# Side-chain changes in a minibinder against an AlpA family regulator

The target is an AlpA family transcriptional regulator from Alphaproteobacteria.

Target sequence: MAKFATSTNKILLSRDDLKELGIWQSNSTLIRLEQAGRFPVRIRLSGACVCWDREEVLSWIEARKAERASWTYADAR

Starting binder sequence: SREAAIKQGGIDHALRVMMKLPAKDPKLAAKMSDAKMDALAEKIGTRVMRMVEAGKEKEAEKYIEKLAYNQ

Backbone model:
Amino acid sequence: MAKFATSTNKILLSRDDLKELGIWQSNSTLIRLEQAGRFPVRIRLSGACVCWDREEVLSWIEARKAERASWTYADAR
Amino acid sequence: SREAAIKQGGIDHALRVMMKLPAKDPKLAAKMSDAKMDALAEKIGTRVMRMVEAGKEKEAEKYIEKLAYNQ
């Protein structure tokens, strides 16, 4: 298990947790990504509470990392 | 935090309402940039968060529901 102190111990992540993980897209961009199926859909815990599932967000990040493997620059190894 | 999750809920609902403008009012939607939508949604989310900080959590939930209902 990763040693990140805050987000790895939570099942549900806040917007600030997303930023801590390097997800800086604007709120409108995140909604558009979710609607297109390109970001995990947020979870409504109550009428006012919104969060994201930790495993889904981490899987999304891993998919982004996997996409870089298909990208090469002329002098990349 | 719980407060951040509540603020985000207000932001999300406000953005969902504004993102339906292209279908309902295309001329107004053309004047509403993403930056303007995000800024207004931030104000709404802050209002929701302040309600919760004042102990008005149920009122904040109703406020959020009214925004979503106005789709």

All structures and binding outcomes described here are computed predictions, not laboratory measurements.

## 1. p.Ile11Asn

The first change to the binder is p.Ile11Asn, and the predicted outcome is a decline in binding. Ile11, in the binder's first helix, rests against target Asn27, whereas the variant cannot be placed reliably on the target. A polar amide may be a poor substitute for that hydrocarbon surface. The starting sequence remains the working design.

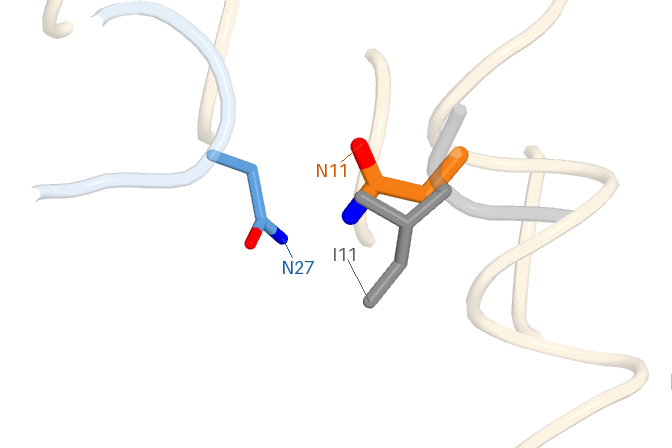
Close-up of p.Ile11Asn, with the old side chain in gray, the new one in orange and target Asn27 in blue. Here and below, any dashes link polar atoms that lie close in one sampled model; only those that persist from model to model count as bonds in the text.

## 2. p.Gln8Leu + p.Gly9Met + p.His13Tyr

The predicted affinity of p.Gln8Leu + p.Gly9Met + p.His13Tyr falls behind that of the working design. Binder Gln8 lies against target Arg15 and Trp52 and hydrogen-bonds to Asn27, while its first-helix neighbours Gly9 and His13 only graze the target. The variant has no dependable bound structure, and the three changes, whose effects cannot be separated, are dropped.

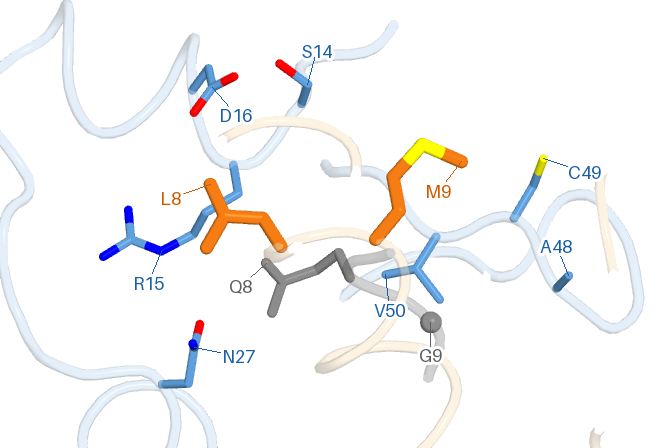
p.Gln8Leu and p.Gly9Met laid onto the earlier pose, with target residues including Arg15, Asn27 and Val50.

## 3. p.Ala5Leu + p.Met19Val + p.Glu61Leu

The variant p.Ala5Leu + p.Met19Val + p.Glu61Leu is expected to bind less well and is set aside. Binder Ala5 touches target Cys49 and shares a backbone hydrogen bond with Val50. Binder Met19 covers target Ser28, Ile31 and Arg32, while Glu61, in the binder's fourth helix, is peripheral. Crowding at position 5 or lost reach at position 19 could be responsible.

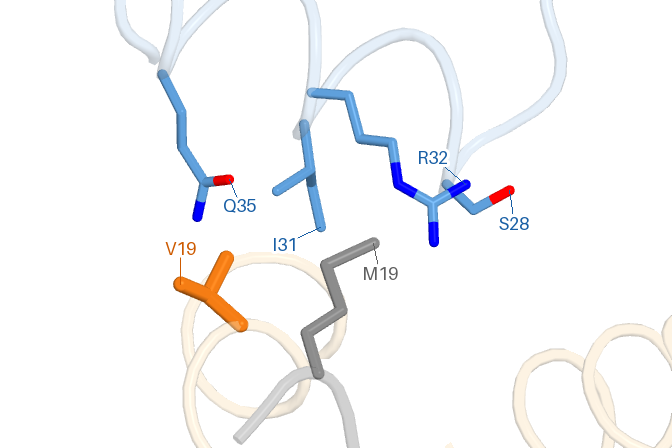
p.Met19Val laid onto the earlier pose, with target Ser28, Ile31, Arg32 and Gln35.

## 4. p.Val52Ile

The change p.Val52Ile brings a predicted improvement in binding and enters the working design. Neither side chain at this third-helix position keeps steady contact with the target. Elsewhere, binder Asp34 and Met49 gain packing against target Ser28 and Ala48 respectively, while binder Ile6 and Gln8 lose it against target Ala48 and Trp52. The extra carbon may adjust how the helices sit, but no direct contact explains the gain.

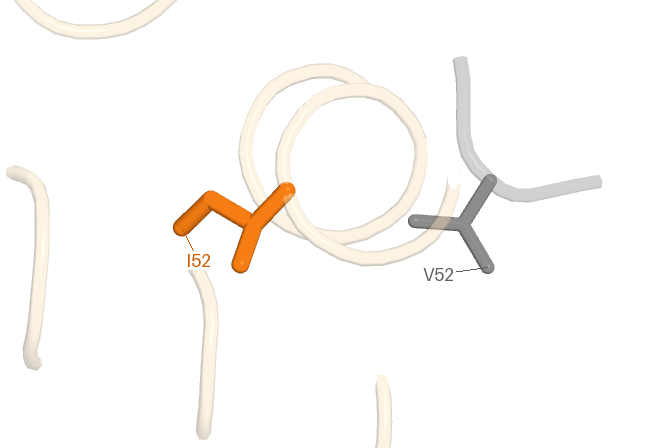
p.Val52Ile, with the old binder laid onto the new pose and no target residue near enough to draw.

## 5. p.Met37Val + p.Met49Asp + p.Glu53Arg

In computed affinity, p.Met37Val + p.Met49Asp + p.Glu53Arg trails the working design and is not kept. Of these third-helix residues, Met49 leans on target Ala48, Met37 brushes target Arg32, and Glu53 has no consistent partner. Placing a charge beside the nonpolar Ala48 may be costly, although this step does not isolate it.

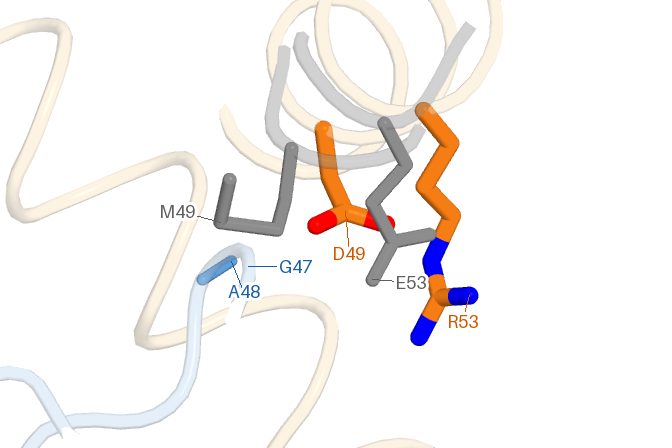
p.Met49Asp and p.Glu53Arg beside target Gly47 and Ala48.

## 6. p.Leu15Asn

With p.Leu15Asn, the design is predicted to bind far more weakly. Leu15 extends from the binder's first helix onto Asn27, Ser28 and Ile31 of a target helix, and no credible complex emerges after its replacement. Asparagine branches similarly but is polar, which suggests that the patch needs a hydrophobic partner. Leucine stays.

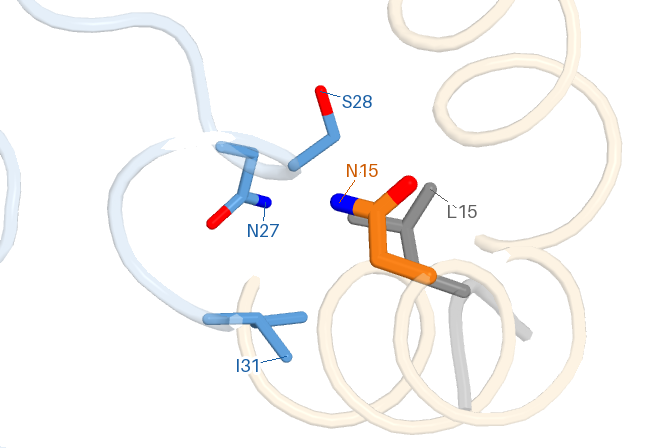
p.Leu15Asn with target Asn27, Ser28 and Ile31.

## 7. p.Gln8Phe + p.Gly9Ile + p.Glu53Asn

Introducing p.Gln8Phe + p.Gly9Ile + p.Glu53Asn produces a large decline in modelled binding, and none is retained. Binder Gln8 now contacts target Arg15, Val50 and Asn27, Gly9 skims target Ala48 and Val50, and Glu53 lacks a stable contact. A bulky residue may not fit where glycine sat, but the variant's uncertain placement leaves the cause open.

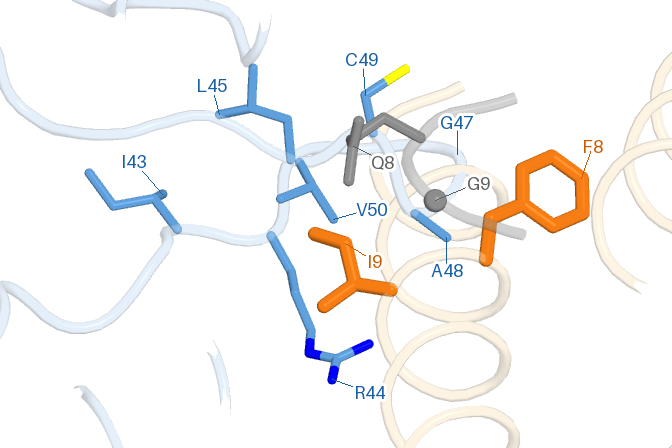
p.Gln8Phe and p.Gly9Ile laid onto the earlier pose, with target residues including Arg44, Ala48 and Val50.

## 8. p.Asp12Ala

Set against the working design, p.Asp12Ala comes out far behind in predicted affinity. Asp12, in the binder's first helix, forms salt bridges with target Arg42 in a loop and Arg44 in a strand. Alanine cannot pair with either, so the missing negative charge is the likely cause, and aspartate is kept.

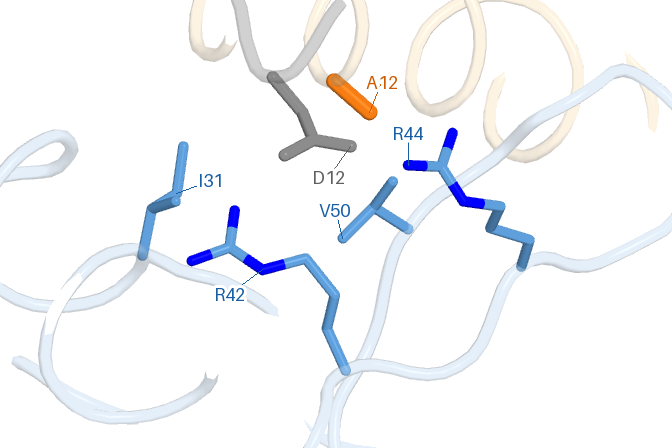
p.Asp12Ala laid onto the earlier pose, with target Ile31, Arg42, Arg44 and Val50.

## 9. p.Met19Phe

The p.Met19Phe variant is expected to bind much worse and is not adopted at this step. Binder Met19 spreads over target Ser28, Ile31 and Arg32, and the variant yields no trustworthy contacts for comparison. In this sequence context, a rigid ring may be harder to accommodate than the flexible methionine.

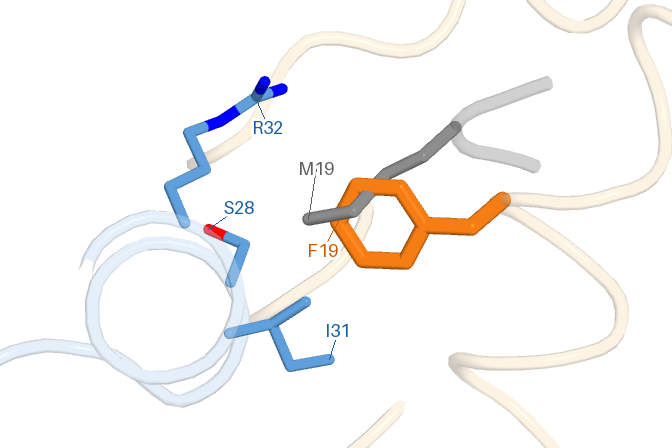
p.Met19Phe with target Ser28, Ile31 and Arg32.

## 10. p.Met37Gly

The change p.Met37Gly leads to a predicted decline in binding and is discarded. Binder Met37 makes only glancing contact with target Arg32, which hardly accounts for the result. Glycine tends to destabilise helices, so it may loosen the segment carrying binder Asp34 and Asp38.

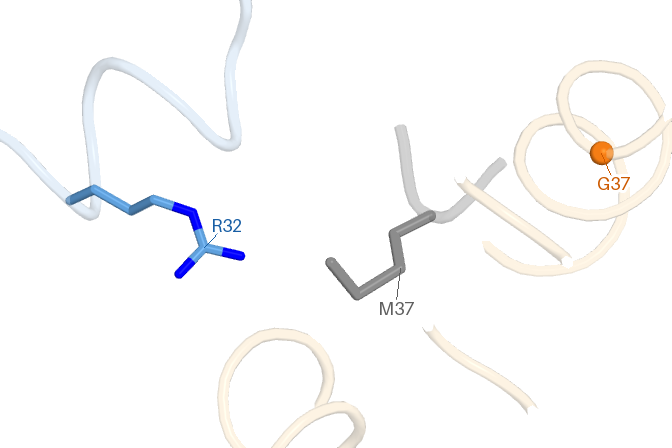
p.Met37Gly laid onto the earlier pose, with target Arg32.

## 11. p.Asp38Gly

The computed affinity of p.Asp38Gly lies far below that of the working design, which stands. From the binder's third helix, Asp38 hydrogen-bonds to target Ser26 and to both the side chain and backbone of Ser28. A carboxylate suits these donors near the start of a target helix, and glycine probably forfeits that anchor.

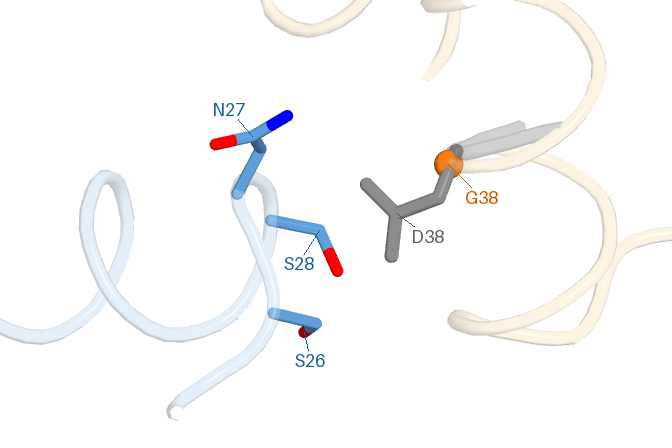
p.Asp38Gly with target Ser26, Asn27 and Ser28.

## 12. p.Asp38Tyr

A binder carrying p.Asp38Tyr is predicted to bind far less well, so aspartate remains. Tyrosine can form hydrogen bonds, but its hydroxyl is neutral and sits at the end of a large ring. Together with the glycine result, this suggests that the site around target Ser28 needs a compact acceptor.

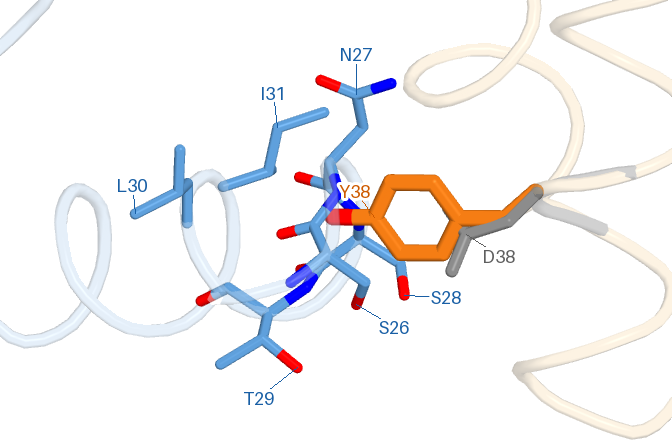
p.Asp38Tyr laid onto the earlier pose, with target Ser26 through Ile31.

## 13. p.Leu15Gln

For p.Leu15Gln, the modelled outcome is a steep decline in binding, and the change is rejected. Glutamine has more reach than asparagine, yet it too gives no reliable complex. The shared difficulty is probably an amide where binder Leu15 offers hydrocarbon to target Ile31 and its neighbours.

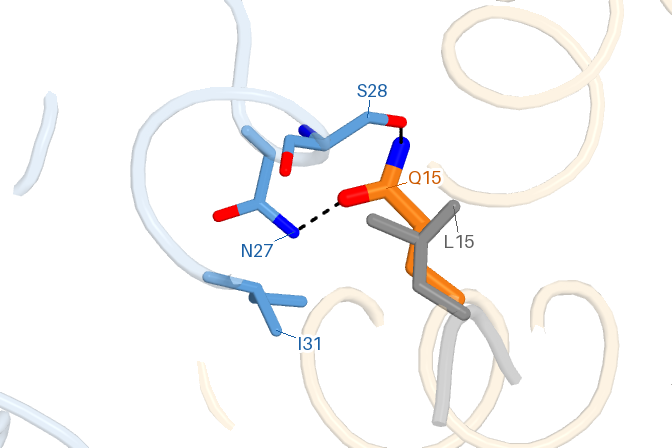
p.Leu15Gln with target Asn27, Ser28 and Ile31.

## 14. p.Asp12Trp

The expected affinity of p.Asp12Trp falls far short of the working design's, and it is not carried forward. Tryptophan can stack against arginine, but here that apparently cannot replace the salt bridges to target Arg42 and Arg44. Small and large neutral residues both fare badly, which points to charge as the requirement.

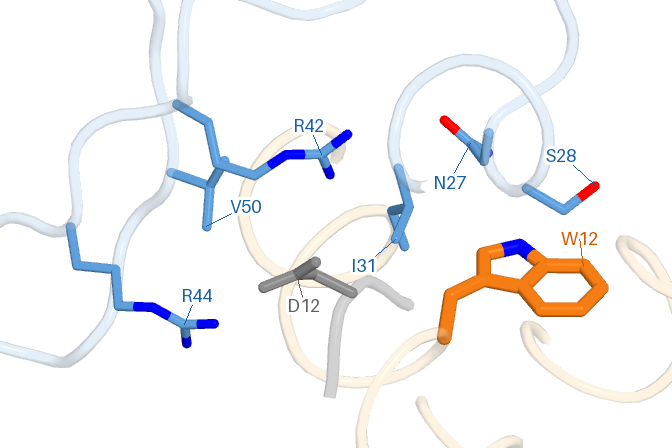
p.Asp12Trp laid onto the earlier pose, with target residues including Ile31, Arg42 and Arg44.

## 15. p.Ala5Val + p.Met19Asp + p.Asp34Thr

The variant p.Ala5Val + p.Met19Asp + p.Asp34Thr is computed to bind much more weakly and is dropped. Binder Ala5 adjoins target Cys49, Met19 covers the patch around target Ile31, and Asp34 touches target Ser28 and forms a salt bridge with Arg32. A charge beside Ile31 and the loss of that bridge are both plausible penalties, but neither is tested alone.

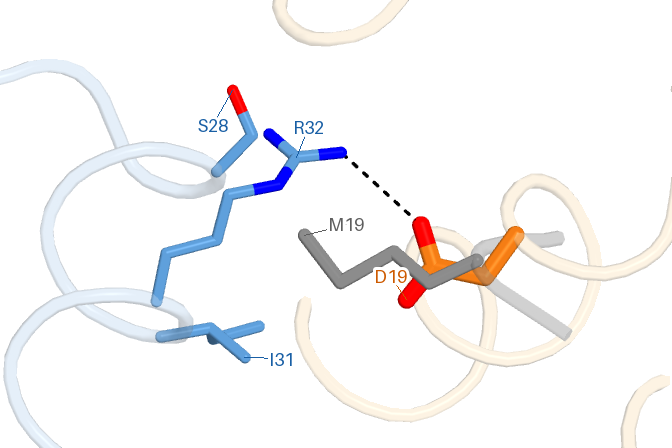
p.Met19Asp with target Ser28, Ile31 and Arg32.

## 16. p.Gly9Pro + p.Asp12Arg + p.Asp34Glu

The changes p.Gly9Pro + p.Asp12Arg + p.Asp34Glu give a large predicted decline, leaving the working design unaltered. Proline may distort the binder's first helix, arginine would bring positive charge toward target Arg42 and Arg44, and glutamate lengthens the partner of target Arg32. The charge reversal fits the earlier losses at position 12, though its share is unknown.

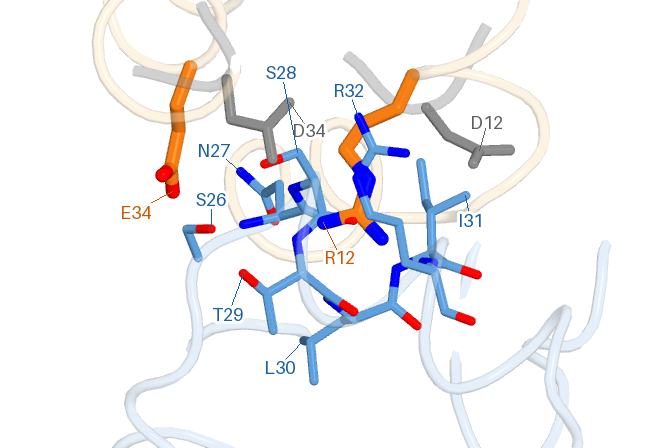
p.Asp12Arg and p.Asp34Glu laid onto the earlier pose, with target Ser26 through Arg32.

## 17. p.Leu15Phe

In predicted affinity, p.Leu15Phe comes out behind the working design, and leucine is retained. The loss is milder than with either amide, although the bound arrangement is again uncertain. The surface of target Asn27, Ser28 and Ile31 seems to prefer a nonpolar partner and to fit leucine better than a ring.

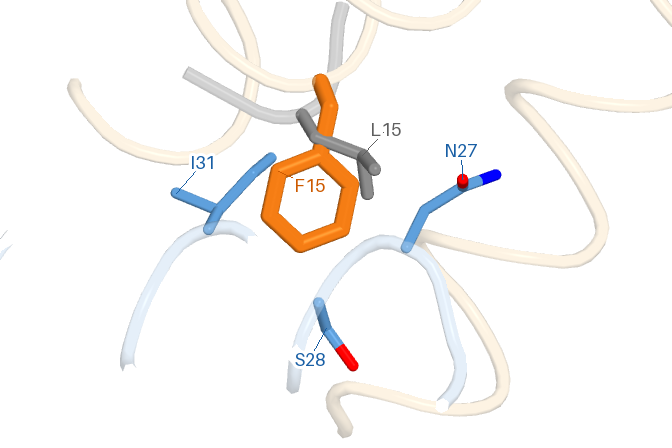
p.Leu15Phe with target Asn27, Ser28 and Ile31.

## 18. p.Gln8Tyr

The p.Gln8Tyr variant is predicted to bind far better and becomes the working design, with Ile52 retained. Binder Gln8 lies against target Arg15 and Val50 and hydrogen-bonds to Asn27. Tyr8 gives up that bond but packs against all three and Trp52, so its broad ring probably fills the site more completely.

Binder Arg16 also gains a salt bridge with target Glu34 and packing against Arg42, and no longer sits near the like-charged Arg44. In hindsight, aromatic bulk at position 8 is unlikely by itself to explain step 7.

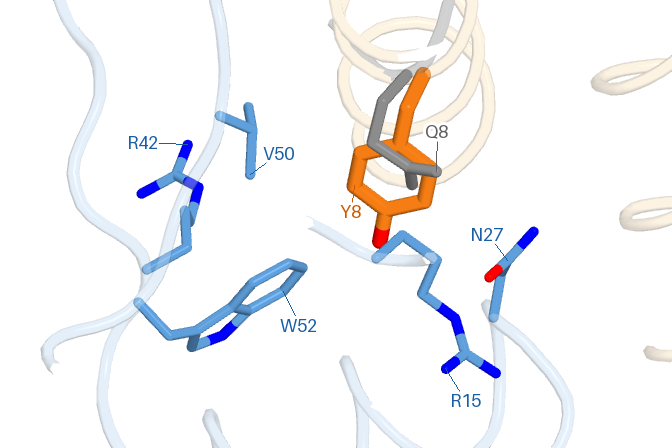
p.Gln8Tyr with target Arg15, Asn27, Arg42, Val50 and Trp52.

## 19. p.Met19Phe + p.Pro22Ala + p.Met49Gly

Introducing p.Met19Phe + p.Pro22Ala + p.Met49Gly yields a predicted improvement, and all three are kept. Binder Met19 by now touches only target Ile31 and Arg32, whereas Phe19 also reaches Ser28. Position 22 has no lasting target contact either way, although alanine generally suits a helix better than proline.

Binder Gly49 largely relinquishes target Ala48, perhaps making room for its neighbours: binder Ile52 and Glu53 now meet target Gly47, and Glu53 hydrogen-bonds to the Ala48 backbone. Binder Asp38 loses its bond to target Ser26. Since p.Met19Phe alone fares much worse in step 9, its effect appears to depend on Tyr8 or the accompanying changes, and no single change can be credited.

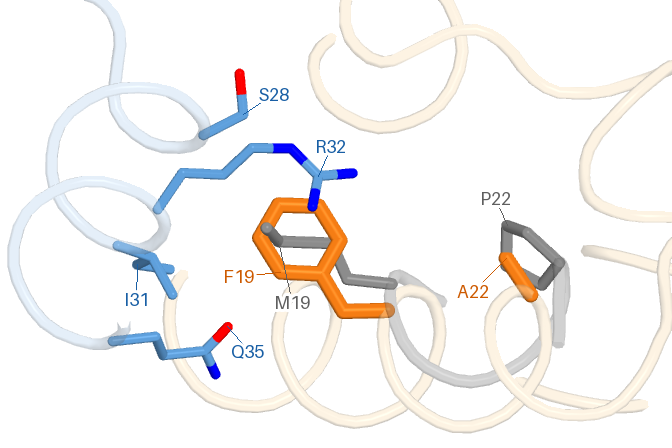
p.Met19Phe and p.Pro22Ala with target Ser28, Ile31, Arg32 and Gln35.

## The resulting design and the target's preferences

The best design carries p.Gln8Tyr + p.Met19Phe + p.Pro22Ala + p.Met49Gly + p.Val52Ile. It is predicted to bind far better than the starting binder, through a confidently modelled interface.

Final binder sequence: SREAAIKYGGIDHALRVMFKLAAKDPKLAAKMSDAKMDALAEKIGTRVGRMIEAGKEKEAEKYIEKLAYNQ

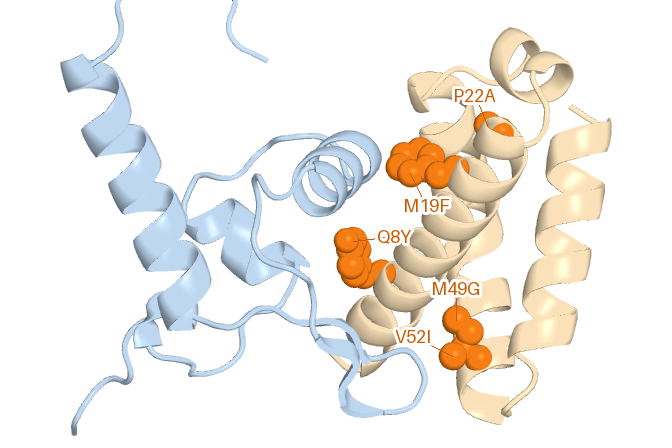
The final complex, with the target in pale blue, the binder in pale orange and side chains that differ from the start as orange spheres.

In the binder's first helix, the predictions favor tyrosine at position 8, against target Arg15, Asn27, Val50 and Trp52, and nonpolar residues facing the target helix: isoleucine at 11, leucine at 15, and methionine or, depending on context, phenylalanine at 19. Complementary charges flank this packing, with binder Asp12 paired to target Arg42 and binder Arg16 to target Glu34.

In the third helix, they favor aspartate at 38 for hydrogen bonds to target Ser28, and isoleucine over valine at 52. Binder Asp34, Glu53 and, in the fourth helix, Glu57 engage target Arg32, the Gly47–Ala48 loop and Arg44 respectively, although their individual contributions are untested.

The predictions argue against polar amides at binder positions 11 and 15, a ring at 15, loss of the carboxylate at 12 or 38, and glycine at 37. Replacing Gly9 or placing a charge at 19 also looks unfavorable, but that evidence comes only from combined changes.